Biochemist: The target is a DUF6916 domain-containing protein from Pseudonocardiales: MSPLPERSDYKYSVGKAFTATRGKDTYQLRLVRISDVTGAIAKQRELSFMLIFDVGGASPMPDGIYTVRRFGVRTHALFMSGIGSPRSMQALMNRSV

The starting antibody Fv, numbered sequentially along each chain, is: VH: QVQLLESGAVLARPGTSVKISCKASGFTLTHYRMHWVKQRPGQGLEWIGGNDAGGNSPMYDPKFQGRVTITADTSTSTVFMELSSLRSEDTAVYYCARSASATLDYWGQGTLVTVSS VL: DIQMTQSPSSLSASVGDRVTITCKASQDILFILSWYQQKPEKAPKSLIYYAILLADGVPSRFSGSGSGTDYTLTISSLQPEDFATYYCLQRFSYHSTFGGGTKVEIK

A model of the two together, with the target as the first chain:
């Protein structure tokens, strides 16, 4: 029983709202998609996936670890980083380790 | 195609300031954080700092805190690094780089700054 | 701040050799580590991000592995164009930190 995020934790929440918090900072997110990972070896690709979120509001969302919540979804701490499209953030789930 | 084009080499005197530029093309500057990296002749890479294009979240290595300012002009898609109180150990190549996916994915060609003693 | 200890600082190898380069972080960096290649007189080039993912256009002979504090870059069969200096970078913490570099030289 791993507390690590799984695709099944998020697959029914595509298009839905989440909140991301770090200290006093709170951001509204929308889960846009769950992506496969293109990588070096097949095992890494099979065990890994990305969550892609859009960030609402005007404030920039810096890279870092956020607590990501939605009612009915297991809460996770995710490292999130920008990907350069309009206010998009990614979180990699690296289950290969 | 993503490109970062840095300004030309600079010869500076100790105690002065230098401001070098990094012109971005092929992407929307306001969607990224931009970073500067120092490399002294024959030495390794050293992270200086980064900032967003709006200038609202600067981060600087403590070794440069107080002497470095990273800014941008979004109307010209240009990032700047200003380094003050120059000393001989500031003689180095300075790279600008774009951050995405927690990595520095594209780099400028480097700007040589020479501080003559 | 997080220190990155990269080893070895240099190595000599022949074409076709398997090469491994390591970076050790002073604390857990949760796979937020990237690898760069730099040739003389050139800007660094991104190779690996998130410890394990190949950057676009990077040959599959390059691979990354590791977790927690210990990370490895592997070149499975060294090619002539791979003679260069390699750096790791952590961007987990507020202040980013490069490793000291590993120069890979022809024997």

Structural biologist: All structures and binding changes here are computed predictions, not measurements.

Biochemist: Should I expect VH S101L with VL F31M/R91Q to boost binding?

Structural biologist: No, expect a steep decline. In the starting design, VH S101 in CDR-H3 hydrogen-bonds to target G82 and Q90, VL F31 rests against target L92 and N94, and VL R91 forms a salt bridge with target D63. The mutations remove a hydroxyl, a ring and a charge together. No reliable pose emerges, so the starting design remains the baseline.

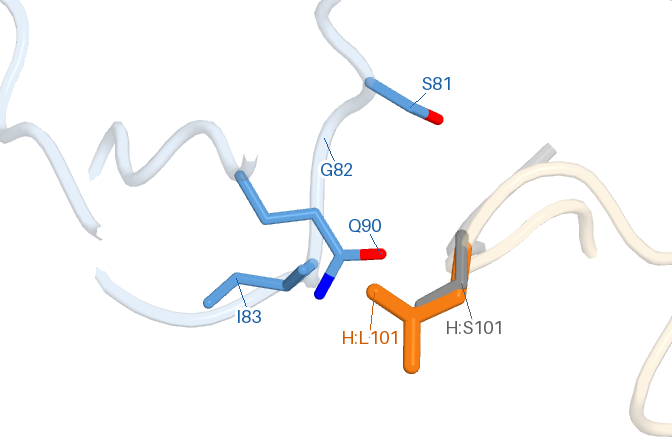
VH S101L overlaid on the baseline pose near target G82 and Q90, with the old side chain gray, the new one orange and target residues blue. In every panel, a dashed line is a polar contact in that particular model; the description keeps to bonds found in a majority of the models.

Biochemist: Where does VH A100M/S101Y with VL Y50Q land relative to the baseline?

Structural biologist: Far below it in the predictions. VL Y50 in CDR-L2 hydrogen-bonds to target Q90 and lies against Q90 and L92, and glutamine lacks its broad ring. The larger VH residues might also crowd target G82, but the placement is too uncertain to tell.

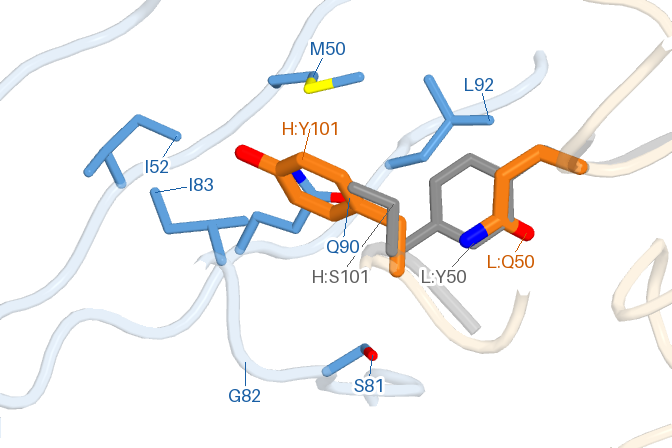
VH S101Y and VL Y50Q overlaid on the baseline pose near target G82, Q90 and L92.

Biochemist: Will the target be bound less tightly after VH A102V with VL I52T/F92D?

Structural biologist: Yes, less tightly, as modelled, and the pose shifts. VH V102 trades a backbone hydrogen bond to target S81 for contact with F79. VL T52 leaves target Q44 and hydrogen-bonds to N94 and S96. VL D92 only grazes target I65 and F79, a hydrophobic patch that probably suits the original phenylalanine better. VH also loses its backbone bond to target G82.

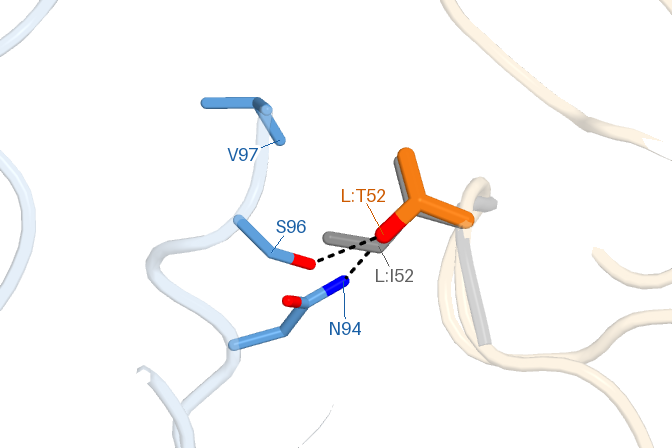
VL I52T near target N94, S96 and V97, with the old binder overlaid on the new pose.

Biochemist: Is VH S101L with VL F31W/I52P tolerated without loss of affinity?

Structural biologist: No, predicted affinity falls sharply. Tryptophan adds bulk where VL F31 meets target L92 and N94, and proline constrains the backbone where VL I52 meets target Q44. Without a dependable pose, I can't single out a cause.

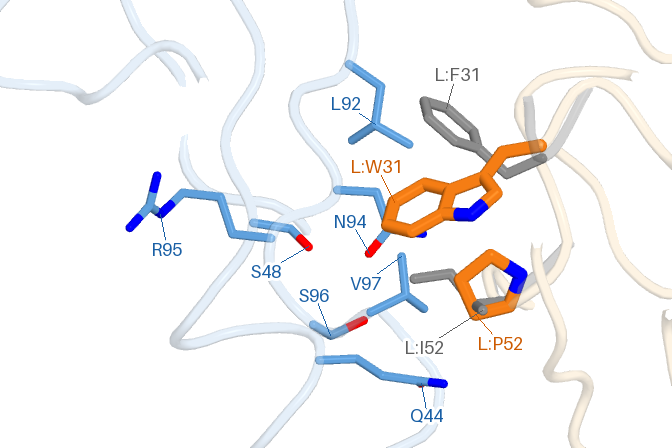
VL F31W/I52P overlaid on the baseline pose near target Q44, L92 and N94.

Biochemist: Is binding diminished in the VL I52M/L53E/F92P variant?

Structural biologist: Yes, predicted binding is greatly diminished, with no convincing pose. Besides changing the contact with target Q44, this puts a charge where VL L53 touches target V37 and removes the ring from target I65 and F79. Both plausibly disrupt hydrophobic packing.

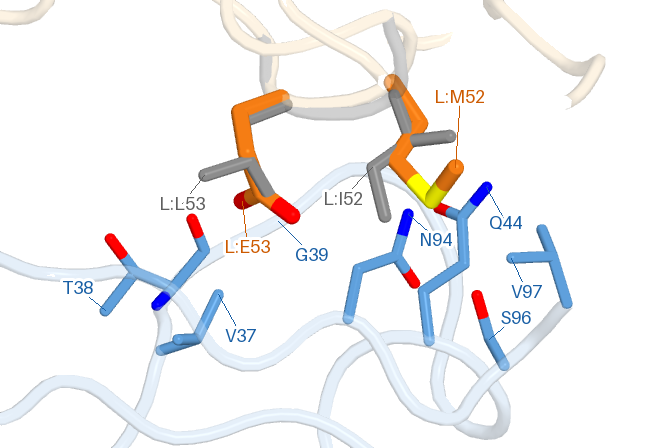
VL I52M/L53E overlaid on the baseline pose near target V37 and Q44.

Biochemist: Does VH A100R/S101A with VL I52F raise, lower or preserve binding?

Structural biologist: It raises predicted binding and becomes the baseline. VH A100 only brushes target G82, whereas arginine lies along I83 and hydrogen-bonds to its backbone. VH A101 gives up the bond to target Q90 but keeps the backbone bond to G82, so the hydroxyl seems dispensable. VL F52 extends the contact from target Q44 to L92 and N94, although VL G64 loses its bond to Q44. The added contacts may explain the gain, but no mutation can take sole credit.

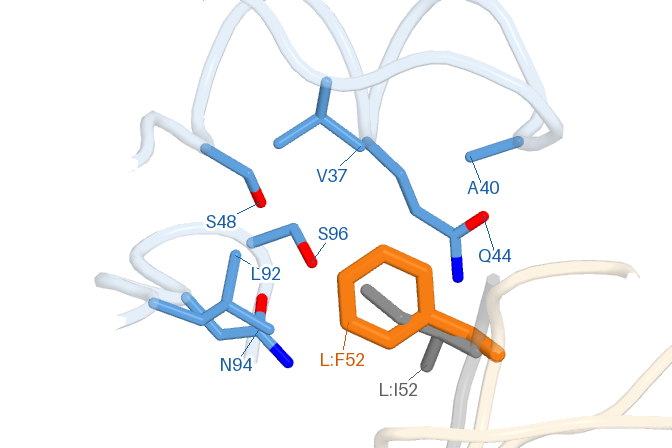
VL I52F near target Q44, L92 and N94.

Biochemist: Should I expect VL Y50Q/L53H/F92W to boost binding?

Structural biologist: No, expect a large decline. VL 50 loses its ring beside target L92, VL 53 turns more polar beside V37, and VL 92 grows bulkier at I65 and F79. The complex is too poorly defined to separate these effects.

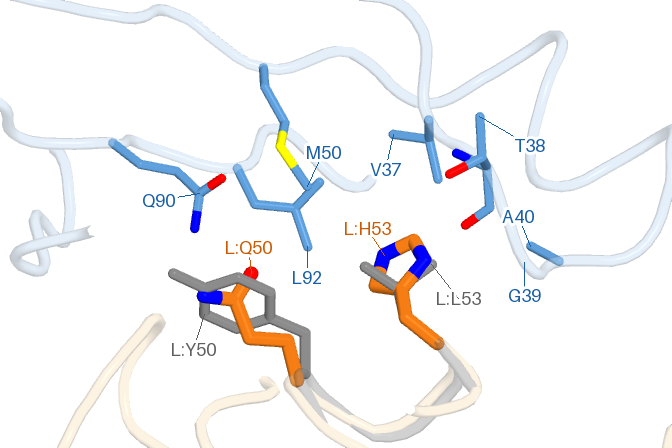
VL Y50Q/L53H overlaid on the baseline pose near target V37, Q90 and L92.

Biochemist: Where does VL F31N/L53I/S96G land relative to the baseline?

Structural biologist: Below it, by prediction. VL N31 replaces packing against target L92 and N94 with a hydrogen bond to the N94 backbone. VL I53 slips off target V37 and just skims T38 and M50, while VL 96 makes no lasting contact either way. VL F92 also loses target F79, so reduced hydrophobic contact is a plausible cause.

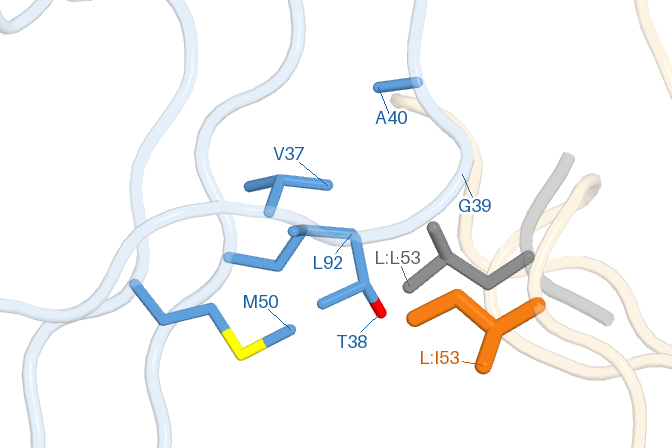
VL L53I near target V37, T38 and M50.

Biochemist: Will the target be bound less tightly after VH N56L?

Structural biologist: No, more tightly, according to the prediction, and this becomes the baseline. Neither residue at this CDR-H2 position touches the target consistently, and VL Y50 stops packing against target Q90. The contacts don't explain the gain.

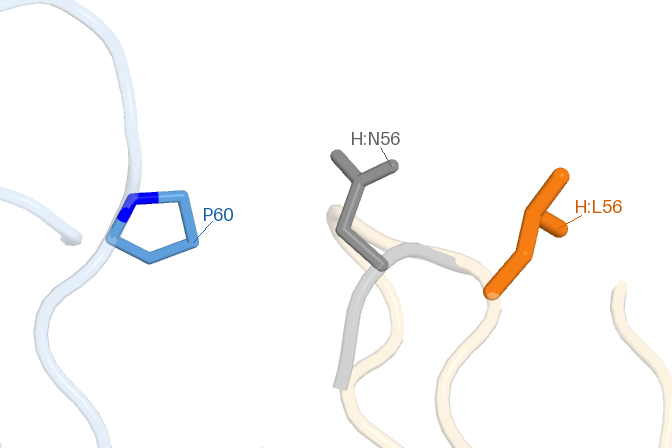
VH N56L near target P60.

Biochemist: Is VH H31I with VL F52N/R91H tolerated without loss of affinity?

Structural biologist: No, much of the predicted affinity is lost. In the baseline, VH H31 in CDR-H1 lies along the target's G84 to P86 loop, VL F52 covers target A40, Q44, L92 and N94, and VL R91 pairs with target D63. Asparagine offers much less packing surface than phenylalanine, but all three sites change and no trustworthy pose results.

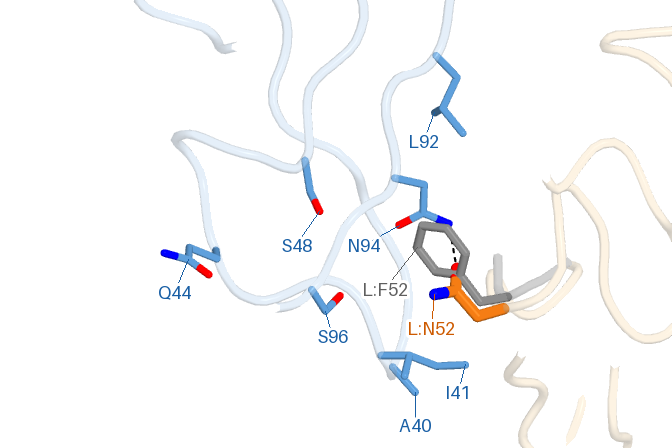
VL F52N near target A40, Q44, L92 and N94.

Biochemist: Is binding diminished in the VL F31L variant?

Structural biologist: Yes, it is predicted to be diminished. In this CDR-L1 position, leucine still touches target N94 but no longer L92. VL Y50 also replaces VH A102 as the hydrogen-bond partner of target S81. As this is a lone mutation, it suggests that hydrophobicity is not enough and that the phenyl ring's reach and shape matter.

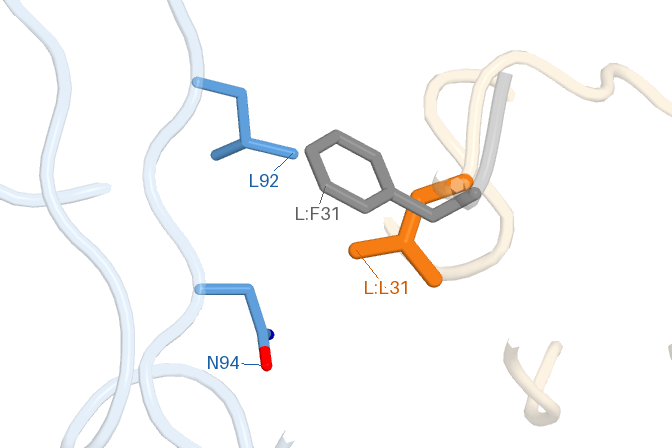
VL F31L near target L92 and N94.

Biochemist: Does VH A102Q raise, lower or preserve binding?

Structural biologist: It lowers predicted binding drastically, leaving no credible pose. VH A102 sits against target F79 and hydrogen-bonds to S81 through its backbone. I infer a snug spot that accommodates a long polar side chain poorly. The earlier valine, also larger than alanine, fits that reading, though it came with other mutations.

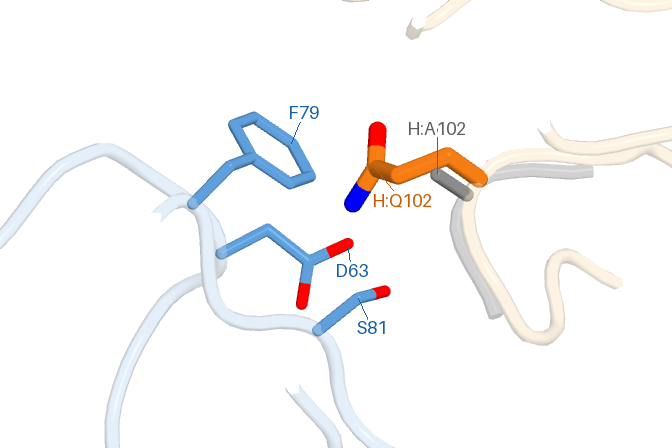
VH A102Q overlaid on the baseline pose near target D63, F79 and S81.

Biochemist: Should I expect VL F52T/L53Y/F92L to boost binding?

Structural biologist: No, expect a severe decline. The mutations remove the rings that meet target Q44, L92 and N94 on one side and I65 and F79 on the other, while adding bulk beside V37. Lost packing is plausible, but the pose is too uncertain to show it.

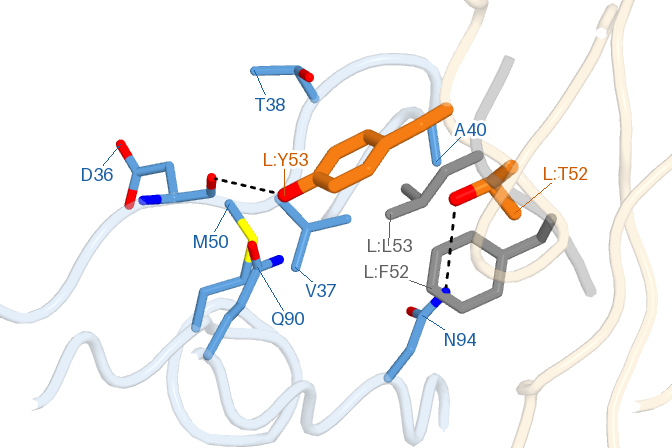
VL F52T/L53Y near target V37, A40 and N94.

Biochemist: Where does VH T28I with VL L53I/R91K land relative to the baseline?

Structural biologist: Above it in the predictions, so it becomes the baseline. VL I53 now keeps target V37 and adds L92, unlike in its earlier appearance. VL K91 loses the salt bridge to target D63 and scarcely reaches F79, so that bridge appears unnecessary here. VH 28 has no persistent contact before or after.

Elsewhere, VH L56 gains target P62, VL F52 trades target A40 for V37, and VL Y50 takes over the bond to target S81 from VH A102. VL L54 loses a backbone bond to target G39. Better hydrophobic packing may outweigh the losses, but the mutations can't be judged separately.

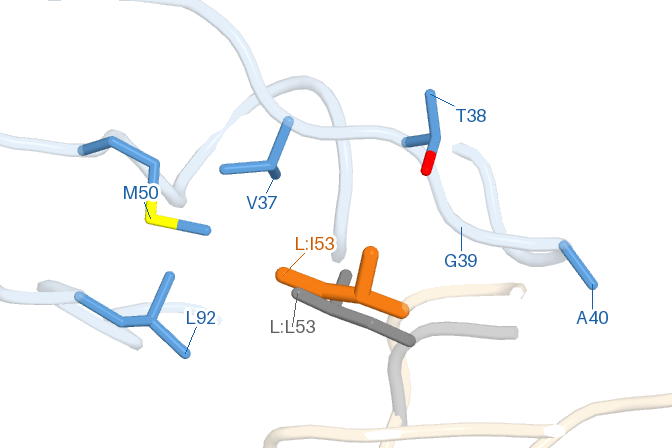
VL L53I near target V37, M50 and L92.

Biochemist: Will the target be bound less tightly after VH A53P?

Structural biologist: No, about equally tightly, as modelled. Neither alanine nor proline makes a stable target contact from this CDR-H2 position, which fits the neutral result. The baseline keeps alanine.

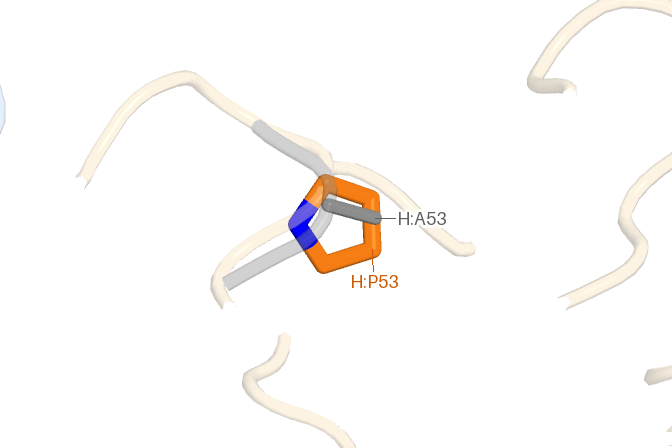
VH A53P, with no target residue close enough to be drawn.

Biochemist: Is VH L56I with VL Y50N/F52Y tolerated without loss of affinity?

Structural biologist: No, predicted affinity drops steeply, and the placement becomes unreliable. In the baseline, VH L56 rests on target P60 and P62, while VL Y50 packs against target M50 and L92 and hydrogen-bonds to S81 and Q90. Asparagine is probably too short to do both jobs, though the altered branching at VH 56 or the new hydroxyl at VL 52 could also matter.

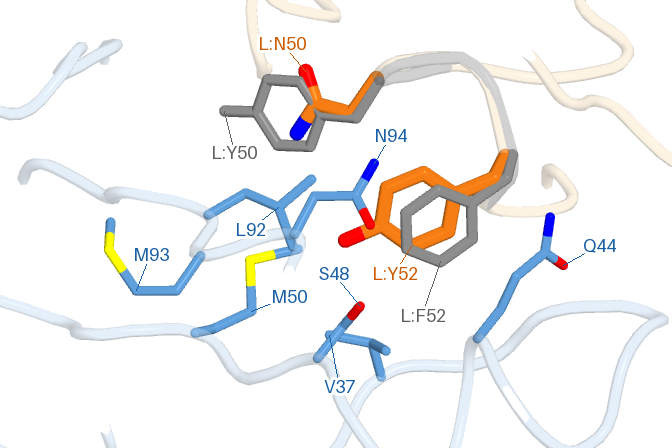
VL Y50N/F52Y overlaid on the baseline pose near target V37, M50, L92 and N94.

Biochemist: Which design is best overall?

Structural biologist: The one carrying VH T28I/N56L/A100R/S101A and VL I52F/L53I/R91K. It has a confidently modelled interface and is predicted to bind far better than the starting design: VH: QVQLLESGAVLARPGTSVKISCKASGFILTHYRMHWVKQRPGQGLEWIGGNDAGGLSPMYDPKFQGRVTITADTSTSTVFMELSSLRSEDTAVYYCARSRAATLDYWGQGTLVTVSS VL: DIQMTQSPSSLSASVGDRVTITCKASQDILFILSWYQQKPEKAPKSLIYYAFILADGVPSRFSGSGSGTDYTLTISSLQPEDFATYYCLQKFSYHSTFGGGTKVEIK

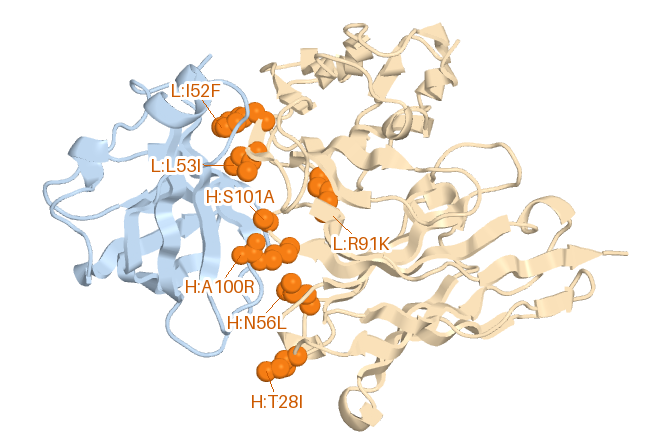
The whole final complex, with the target pale blue, the binder pale orange and side chains that differ from the start as orange spheres.

Biochemist: What does this target want from a binder?

Structural biologist: The predictions favor broad aromatic and hydrophobic packing. VL F31, Y50, F52 and I53 surround target L92 and extend to V37, Q44, M50 and N94, with the tyrosine also bonding to target S81 and Q90. VL F92 covers target I65 and F79, helped at F79 by VL I32.

They also favor hydrogen bonds to the target backbone at G82, I83 and G84, from VH A101, R100 and H31 respectively. VH 101 and 102 do best small, and leucine suits VH 56 near target P60 and P62. The salt bridge to target D63 seems optional.

The clearest things to avoid are leucine at VL 31 and glutamine at VH 102, each unfavorable alone. Bulk at VH 101, loss of the rings at VL 50, 52 or 92, and polar residues at VL 53 also look risky, although that evidence comes only from combined mutations.